# Designing a minibinder against a Campylobacter regulator

The target is a putative transcriptional regulator from Campylobacter.

Target sequence: MNGEFLTTKQVKELYGWCDTTLWRYVNAGYIEKFKLGPRTVLYSKASIDKFIASAVKVTPSGSKSC

Starting binder: SEAARRAKAIDHLEMLIGIVEEAANDPNAAYSADSTESAFSNIRSIRKKTKSKSLRRLLRRSFKLIIRLIRKAGDSFLLRLAPKAFLQ

Structure prediction before any mutation:
Amino acid sequence: MNGEFLTTKQVKELYGWCDTTLWRYVNAGYIEKFKLGPRTVLYSKASIDKFIASAVKVTPSGSKSC
Amino acid sequence: SEAARRAKAIDHLEMLIGIVEEAANDPNAAYSADSTESAFSNIRSIRKKTKSKSLRRLLRRSFKLIIRLIRKAGDSFLLRLAPKAFLQ
Repeated sequence: MNGEFLTTKQVKELYGWCDTTLWRYVNAGYIEKFKLGPRTVLYSKASIDKFIASAVKVTPSGSKSC
Repeated sequence: SEAARRAKAIDHLEMLIGIVEEAANDPNAAYSADSTESAFSNIRSIRKKTKSKSLRRLLRRSFKLIIRLIRKAGDSFLLRLAPKAFLQ
């Protein structure tokens, strides 16, 4: 069980992604989200770190336009 | 530019449609209120600024779908976020 979870605001601040990019990464299955409430989600930092590590080999780091 | 406005509008609409479809069909669905509010605000701004009739038509059709899905989900928070012009 991964110990650190981030809010949407924290993810956007830490990684520079806009809302639609983050949504697409979650929708594609790259990043795990967790329900804290019906209008509140948390994101697994471990899943984000894993996604970024795998992307460095073949794609530009998370630079899709916002 | 109108091309940039169209691309950004489509980006936000895809996100919103995905969110409201999930809310309408999955009782355990969750979404970020702040992200959803921001997307509606951005689309409202684009609608006000665009001179493109085709983009205005896309936005009107998309909002009709979005509002229908929100009503199916029974989500009063999302319904309050929909622009008043699209509820008229």

All structures and binding outcomes here are computed predictions, untested by experiment.

## The binder's loops and their neighbours

Problem: Binder Y31 makes backbone hydrogen bonds with target P38 and T40, A33 makes one with target R39, and D75 grazes that arginine. What do Y31R, A33S and D75Y do together?

Solution: Predicted affinity is far lower, with no reliable binding pose. The new arginine may repel target R39, though any of the substitutions could be responsible.

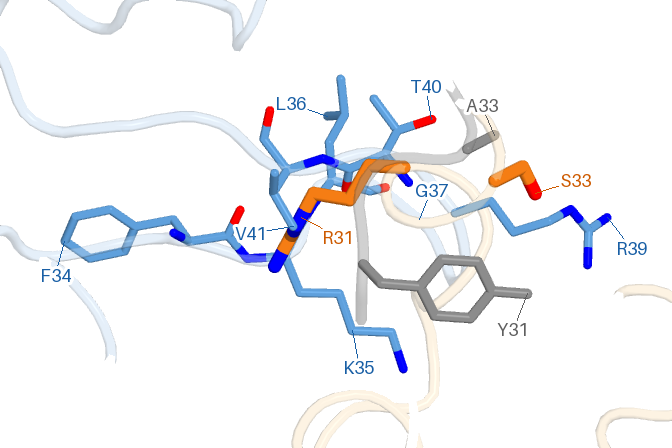
Y31R and A33S overlaid on the baseline pose near target R39 and T40, with old side chains gray, new ones orange and target residues blue. Here and below, any dashes link polar atoms that lie close in one sampled model; some don't hold up in repeat predictions, and the text doesn't count them.

Problem: Binder S32 brushes target T8, R39 and V41. How does S32L fare?

Solution: It is expected to reduce affinity sharply, and docking becomes uncertain. Leucine may be too bulky or greasy for this partly polar spot.

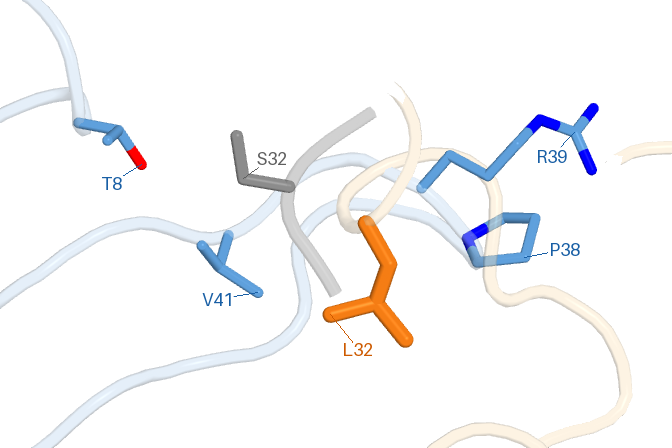
S32L overlaid near target T8, R39 and V41.

Problem: Binder A30 rests against target K35 and hydrogen-bonds to target K33 through the backbone. What about A30I?

Solution: Predicted affinity is much lower, and no convincing complex forms. A branched side chain probably crowds this close approach.

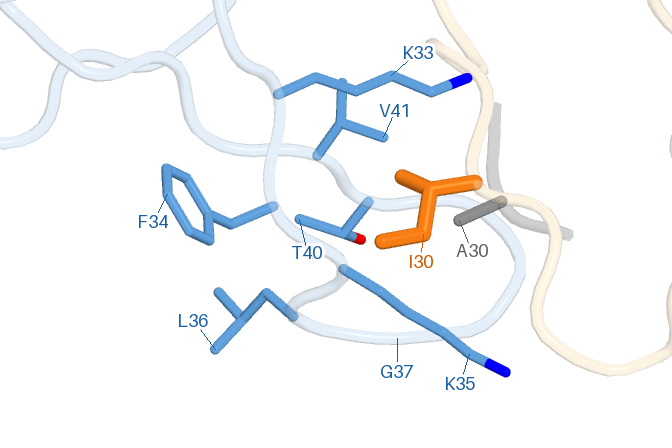
A30I overlaid near target K33 and K35.

Problem: Binder D75 only skims target R39. Does D75E matter?

Solution: Although the charge is unchanged, predicted affinity is far lower and the pose unreliable. So faint a contact does not explain the loss.

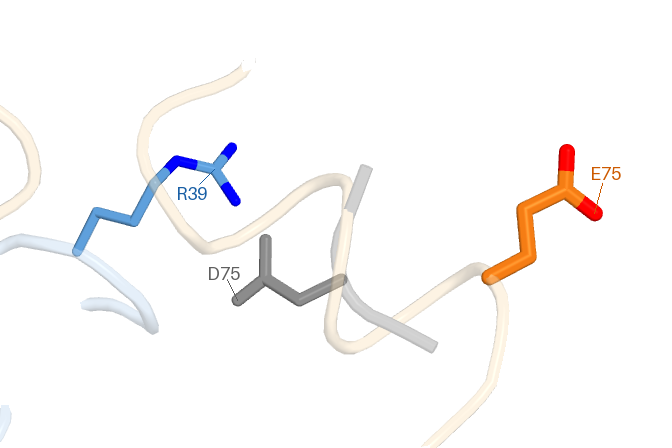
D75E overlaid near target R39.

Problem: Binder E14 forms a salt bridge with target R24, while A30 and A33 bond to target K33 and R39. What follows from E14D, A30D and A33Y?

Solution: The mutant has much lower predicted affinity and no clear placement. A shorter acid might miss target R24, or the larger residues might disrupt backbone pairing.

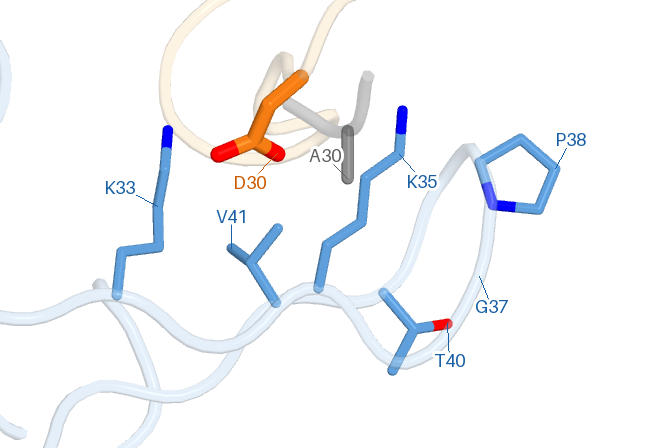
A30D beside target K33 and K35.

Problem: Binder M15 lies against target D19, T20 and W23, Y31 against target R39, and S35 hydrogen-bonds to target D19. What about M15R, Y31Q and S35A?

Solution: Together they are expected to reduce affinity greatly, leaving the pose unresolved. Lost packing and a lost hydroxyl are both plausible causes.

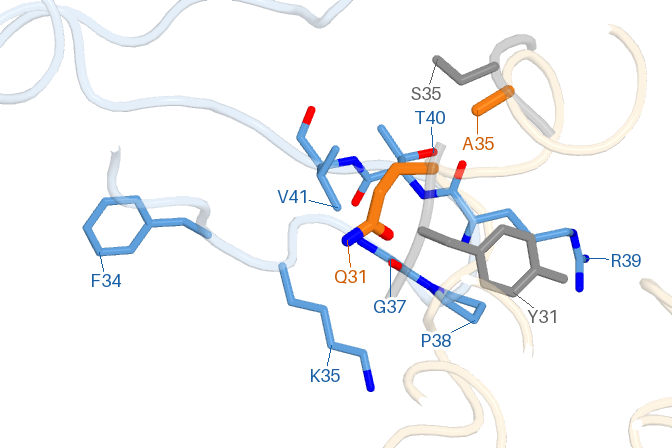
Y31Q and S35A overlaid, with target P38, R39 and T40.

Problem: Binder N28 grazes target K35, S32 brushes target T8, and F77 leans on target R39. How do N28W, S32Q and F77E fare?

Solution: Predicted affinity is far lower, without a dependable pose. Removing the ring beside target R39 may contribute.

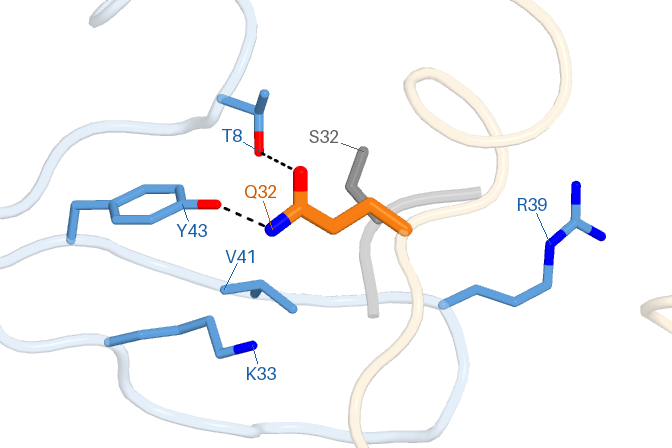
S32Q near target T8, R39 and V41.

## The first helix and the following loop

Problem: Binder K8 makes glancing contact with target C66. What does K8S do?

Solution: Predicted affinity is higher, and this mutant becomes the baseline. S8 has no lasting target contact, so the benefit may be indirect. In this baseline, binder Y31 also hydrogen-bonds to target R39.

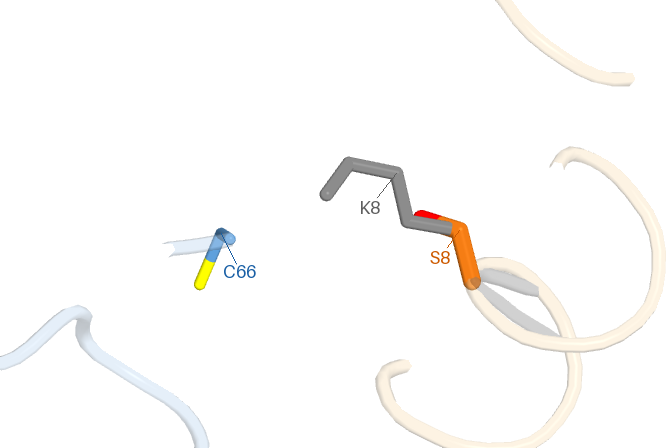
K8S with target C66.

Problem: Binder E22 forms a salt bridge with target K33, Y31 holds target P38 through T40, and S35 bonds to target D19. What about E22K, Y31L and S35M?

Solution: They are expected to reduce affinity steeply, and no trustworthy pose emerges. Placing lysine opposite target K33 is one likely cost.

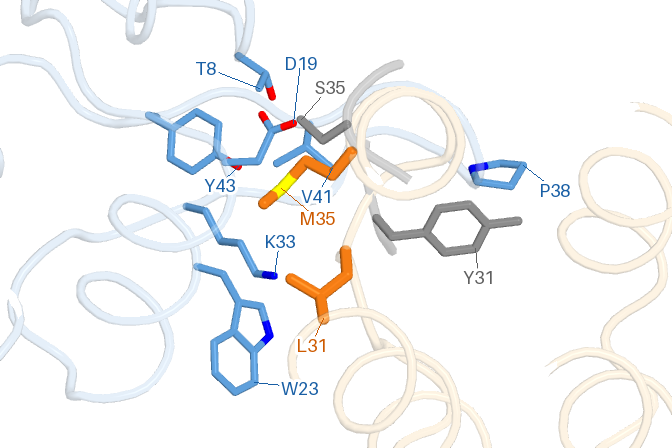
Y31L and S35M with target D19, W23 and P38.

Problem: Binder E22 pairs with target K33, A30 nestles against target K35 and P38, and Y31 against target R39. What do E22Q, A30G and Y31I do?

Solution: Predicted affinity is much lower, with docking uncertain. The mutant gives up a charge pair and a ring, and glycine may loosen the loop.

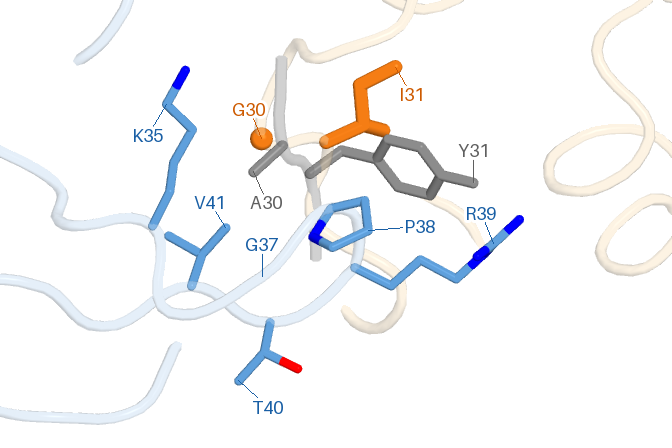
A30G and Y31I near target K35, P38 and R39.

Problem: Binder D11 bonds to target T20 and R24, while A30 and Y31 meet target K35 and R39. How do D11L, A30K and Y31F fare?

Solution: The binder has no clear placement, and predicted affinity is far lower. Leucine cannot keep the salt bridge to target R24, and lysine may repel target K35, but neither effect is isolated.

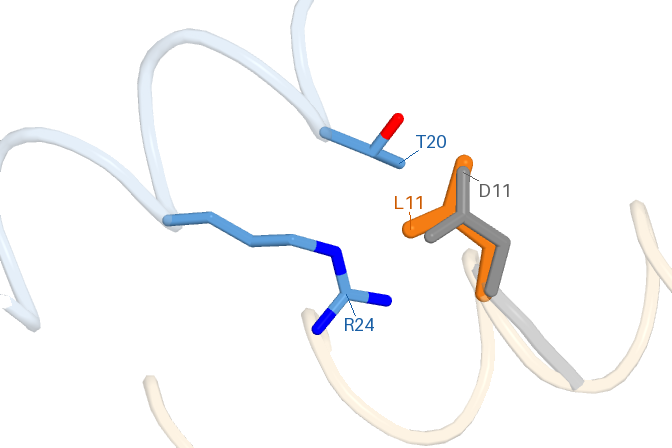
D11L overlaid near target T20 and R24.

## Around target T8, D19 and R39

Problem: Binder H12 sits against target T20, S32 brushes target T8, and F77 leans on target R39. What follows from H12N, S32D and F77Y?

Solution: The combination is expected to enhance affinity and joins K8S in the baseline. D32 presses against target T8 and hydrogen-bonds to it, while Y77 stays on target R39. This may outweigh N12's fainter contact with target T20 and S35's lost bond to target D19.

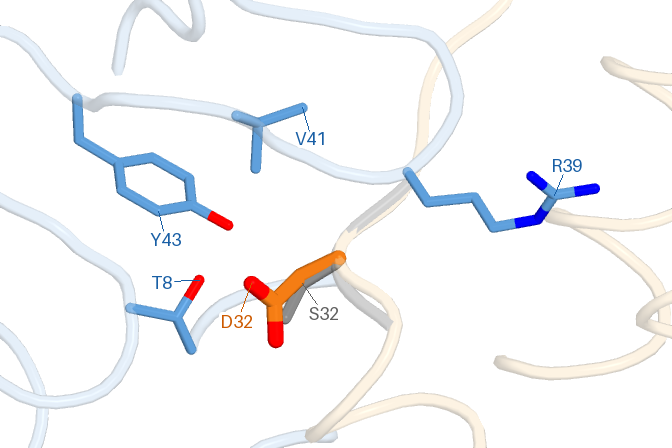
S32D near target T8, R39 and V41.

Problem: Binder I19, S35 and Y77 rest on target W23, D19 and R39, respectively. What about I19F, S35R and Y77D?

Solution: Predicted affinity is far lower, with no reliable complex. The new charges look complementary, but crowding or loss of the tyrosine ring may matter more.

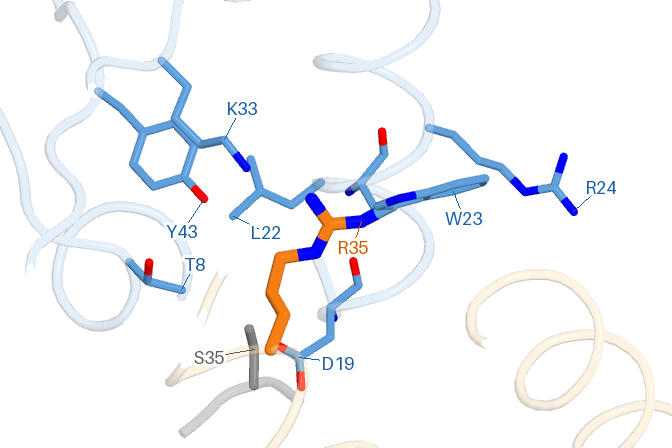
S35R near target D19 and W23.

Problem: Binder A29 skims target K35 and P38, while S35 and Y77 contact target D19 and R39. What do A29L, S35K and Y77D do?

Solution: They are expected to reduce affinity greatly, and the pose is unresolved. As in the previous mutant, a long side chain at 35 and an acid at 77 are suspects.

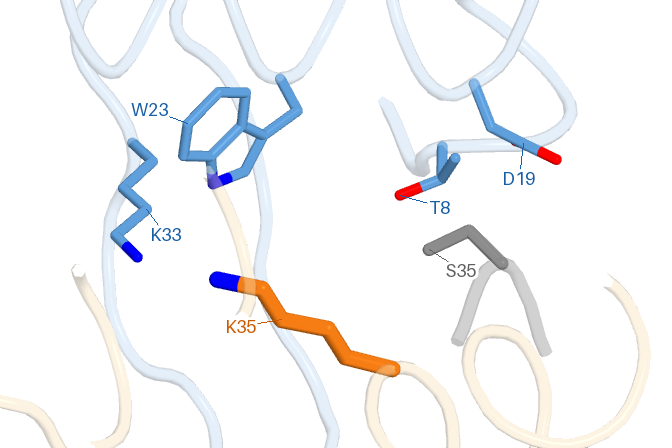
S35K overlaid near target D19 and W23.

Problem: Binder N28 grazes target K35, D32 bonds to target T8, and I66 has no persistent target contact. How do N28D, D32S and I66M fare?

Solution: Predicted affinity is lower. D28 gains a backbone hydrogen bond to target K35, S35 regains its bond to target D19, and D11 meets target S65. However, S32 loses the bond to target T8, suggesting that aspartate is useful there, though the other substitutions could contribute.

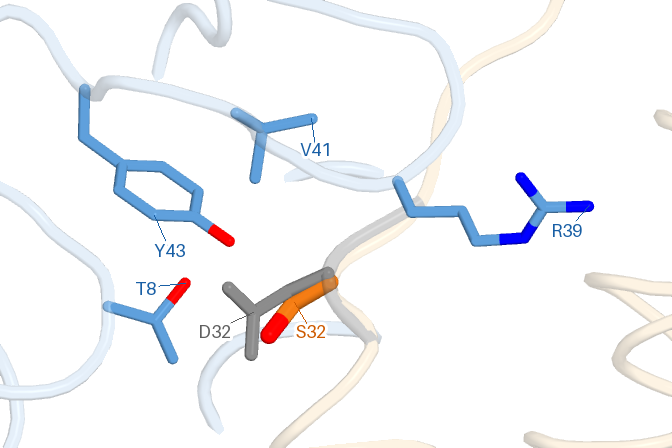
D32S near target T8, R39 and V41.

## The aromatic rings beside target R39

Problem: Binder Y77 lies against target R39. What does Y77W do?

Solution: Predicted affinity is essentially unchanged, so the baseline keeps tyrosine. Tryptophan meets the same arginine and probably offers a comparable aromatic face.

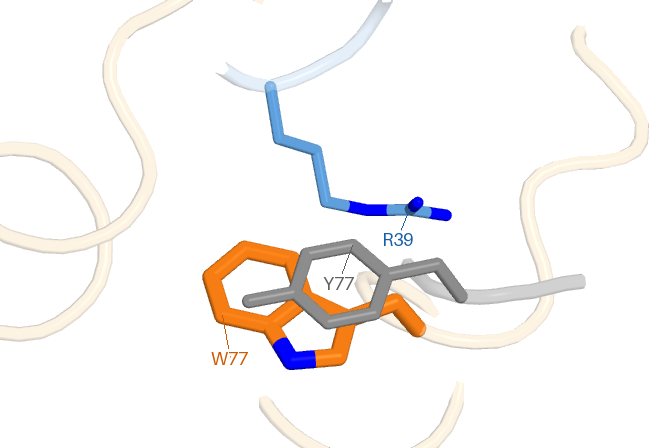
Y77W beside target R39.

Problem: Binder Y31 hydrogen-bonds to target R39 and pairs with the backbone of target P38 and T40. What about Y31W?

Solution: It is expected to reduce affinity sharply. W31 still lies on target R39, but those hydrogen bonds vanish, as does binder E22's salt bridge. New contacts, including binder S38 with target D19, suggest that the larger ring shifts the binder out of register.

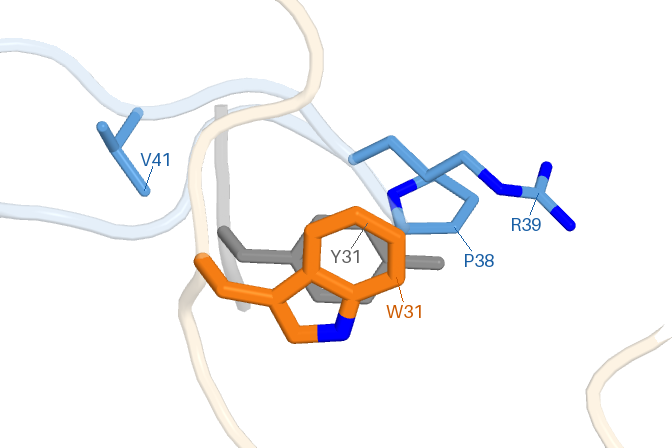
Y31W near target P38, R39 and V41.

Problem: Binder Y77 rests on target R39. What happens when Y77F removes its hydroxyl?

Solution: Predicted affinity is lower. Phenylalanine keeps the contact, so contacts alone do not explain this. Tyrosine and tryptophan both carry a polar group, which may suit arginine better.

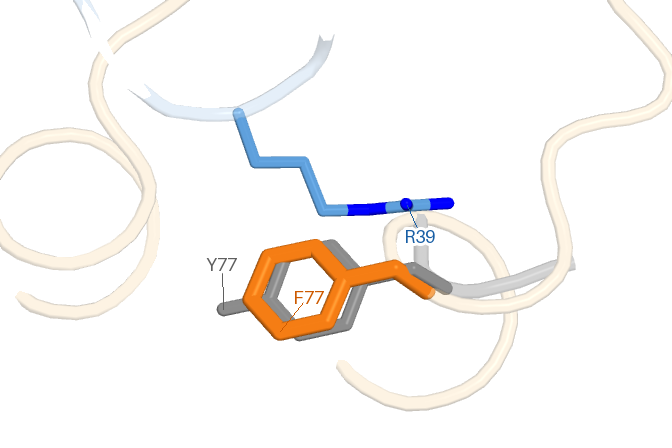
Y77F beside target R39.

## What this target wants

The best design carries K8S, H12N, S32D and F77Y: SEAARRASAIDNLEMLIGIVEEAANDPNAAYDADSTESAFSNIRSIRKKTKSKSLRRLLRRSFKLIIRLIRKAGDSYLLRLAPKAFLQ

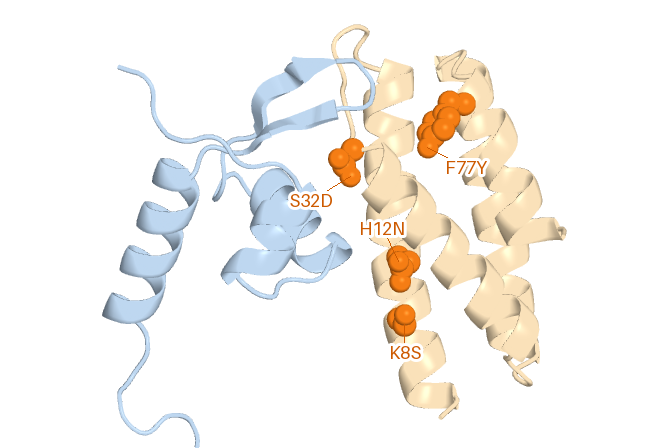
The final complex, with the target pale blue, the binder pale orange and the side chains from K8S, H12N, S32D and F77Y as orange spheres.

The predictions favor a binder whose residues 30 to 33 fit closely against the target through backbone hydrogen bonds. That means a small alanine at 30, tyrosine at 31 and probably aspartate at 32 for target T8. Target R39 is best served by tyrosine or tryptophan at binder 77 and aspartate at 75, which forms a salt bridge with it in the final model.

On the first helix, the favored design keeps acidic D11 and E14 opposite target R24, E22 opposite target K33, and hydrophobic M15 and I19 against target W23, although none of these is varied alone. Serine is preferred to lysine at binder 8.

The predictions argue against bulky hydrophobic residues at binder 30 and 32, tryptophan at 31 and glutamate at 75. With less certainty, they also disfavor long side chains at 35 and acids at 77.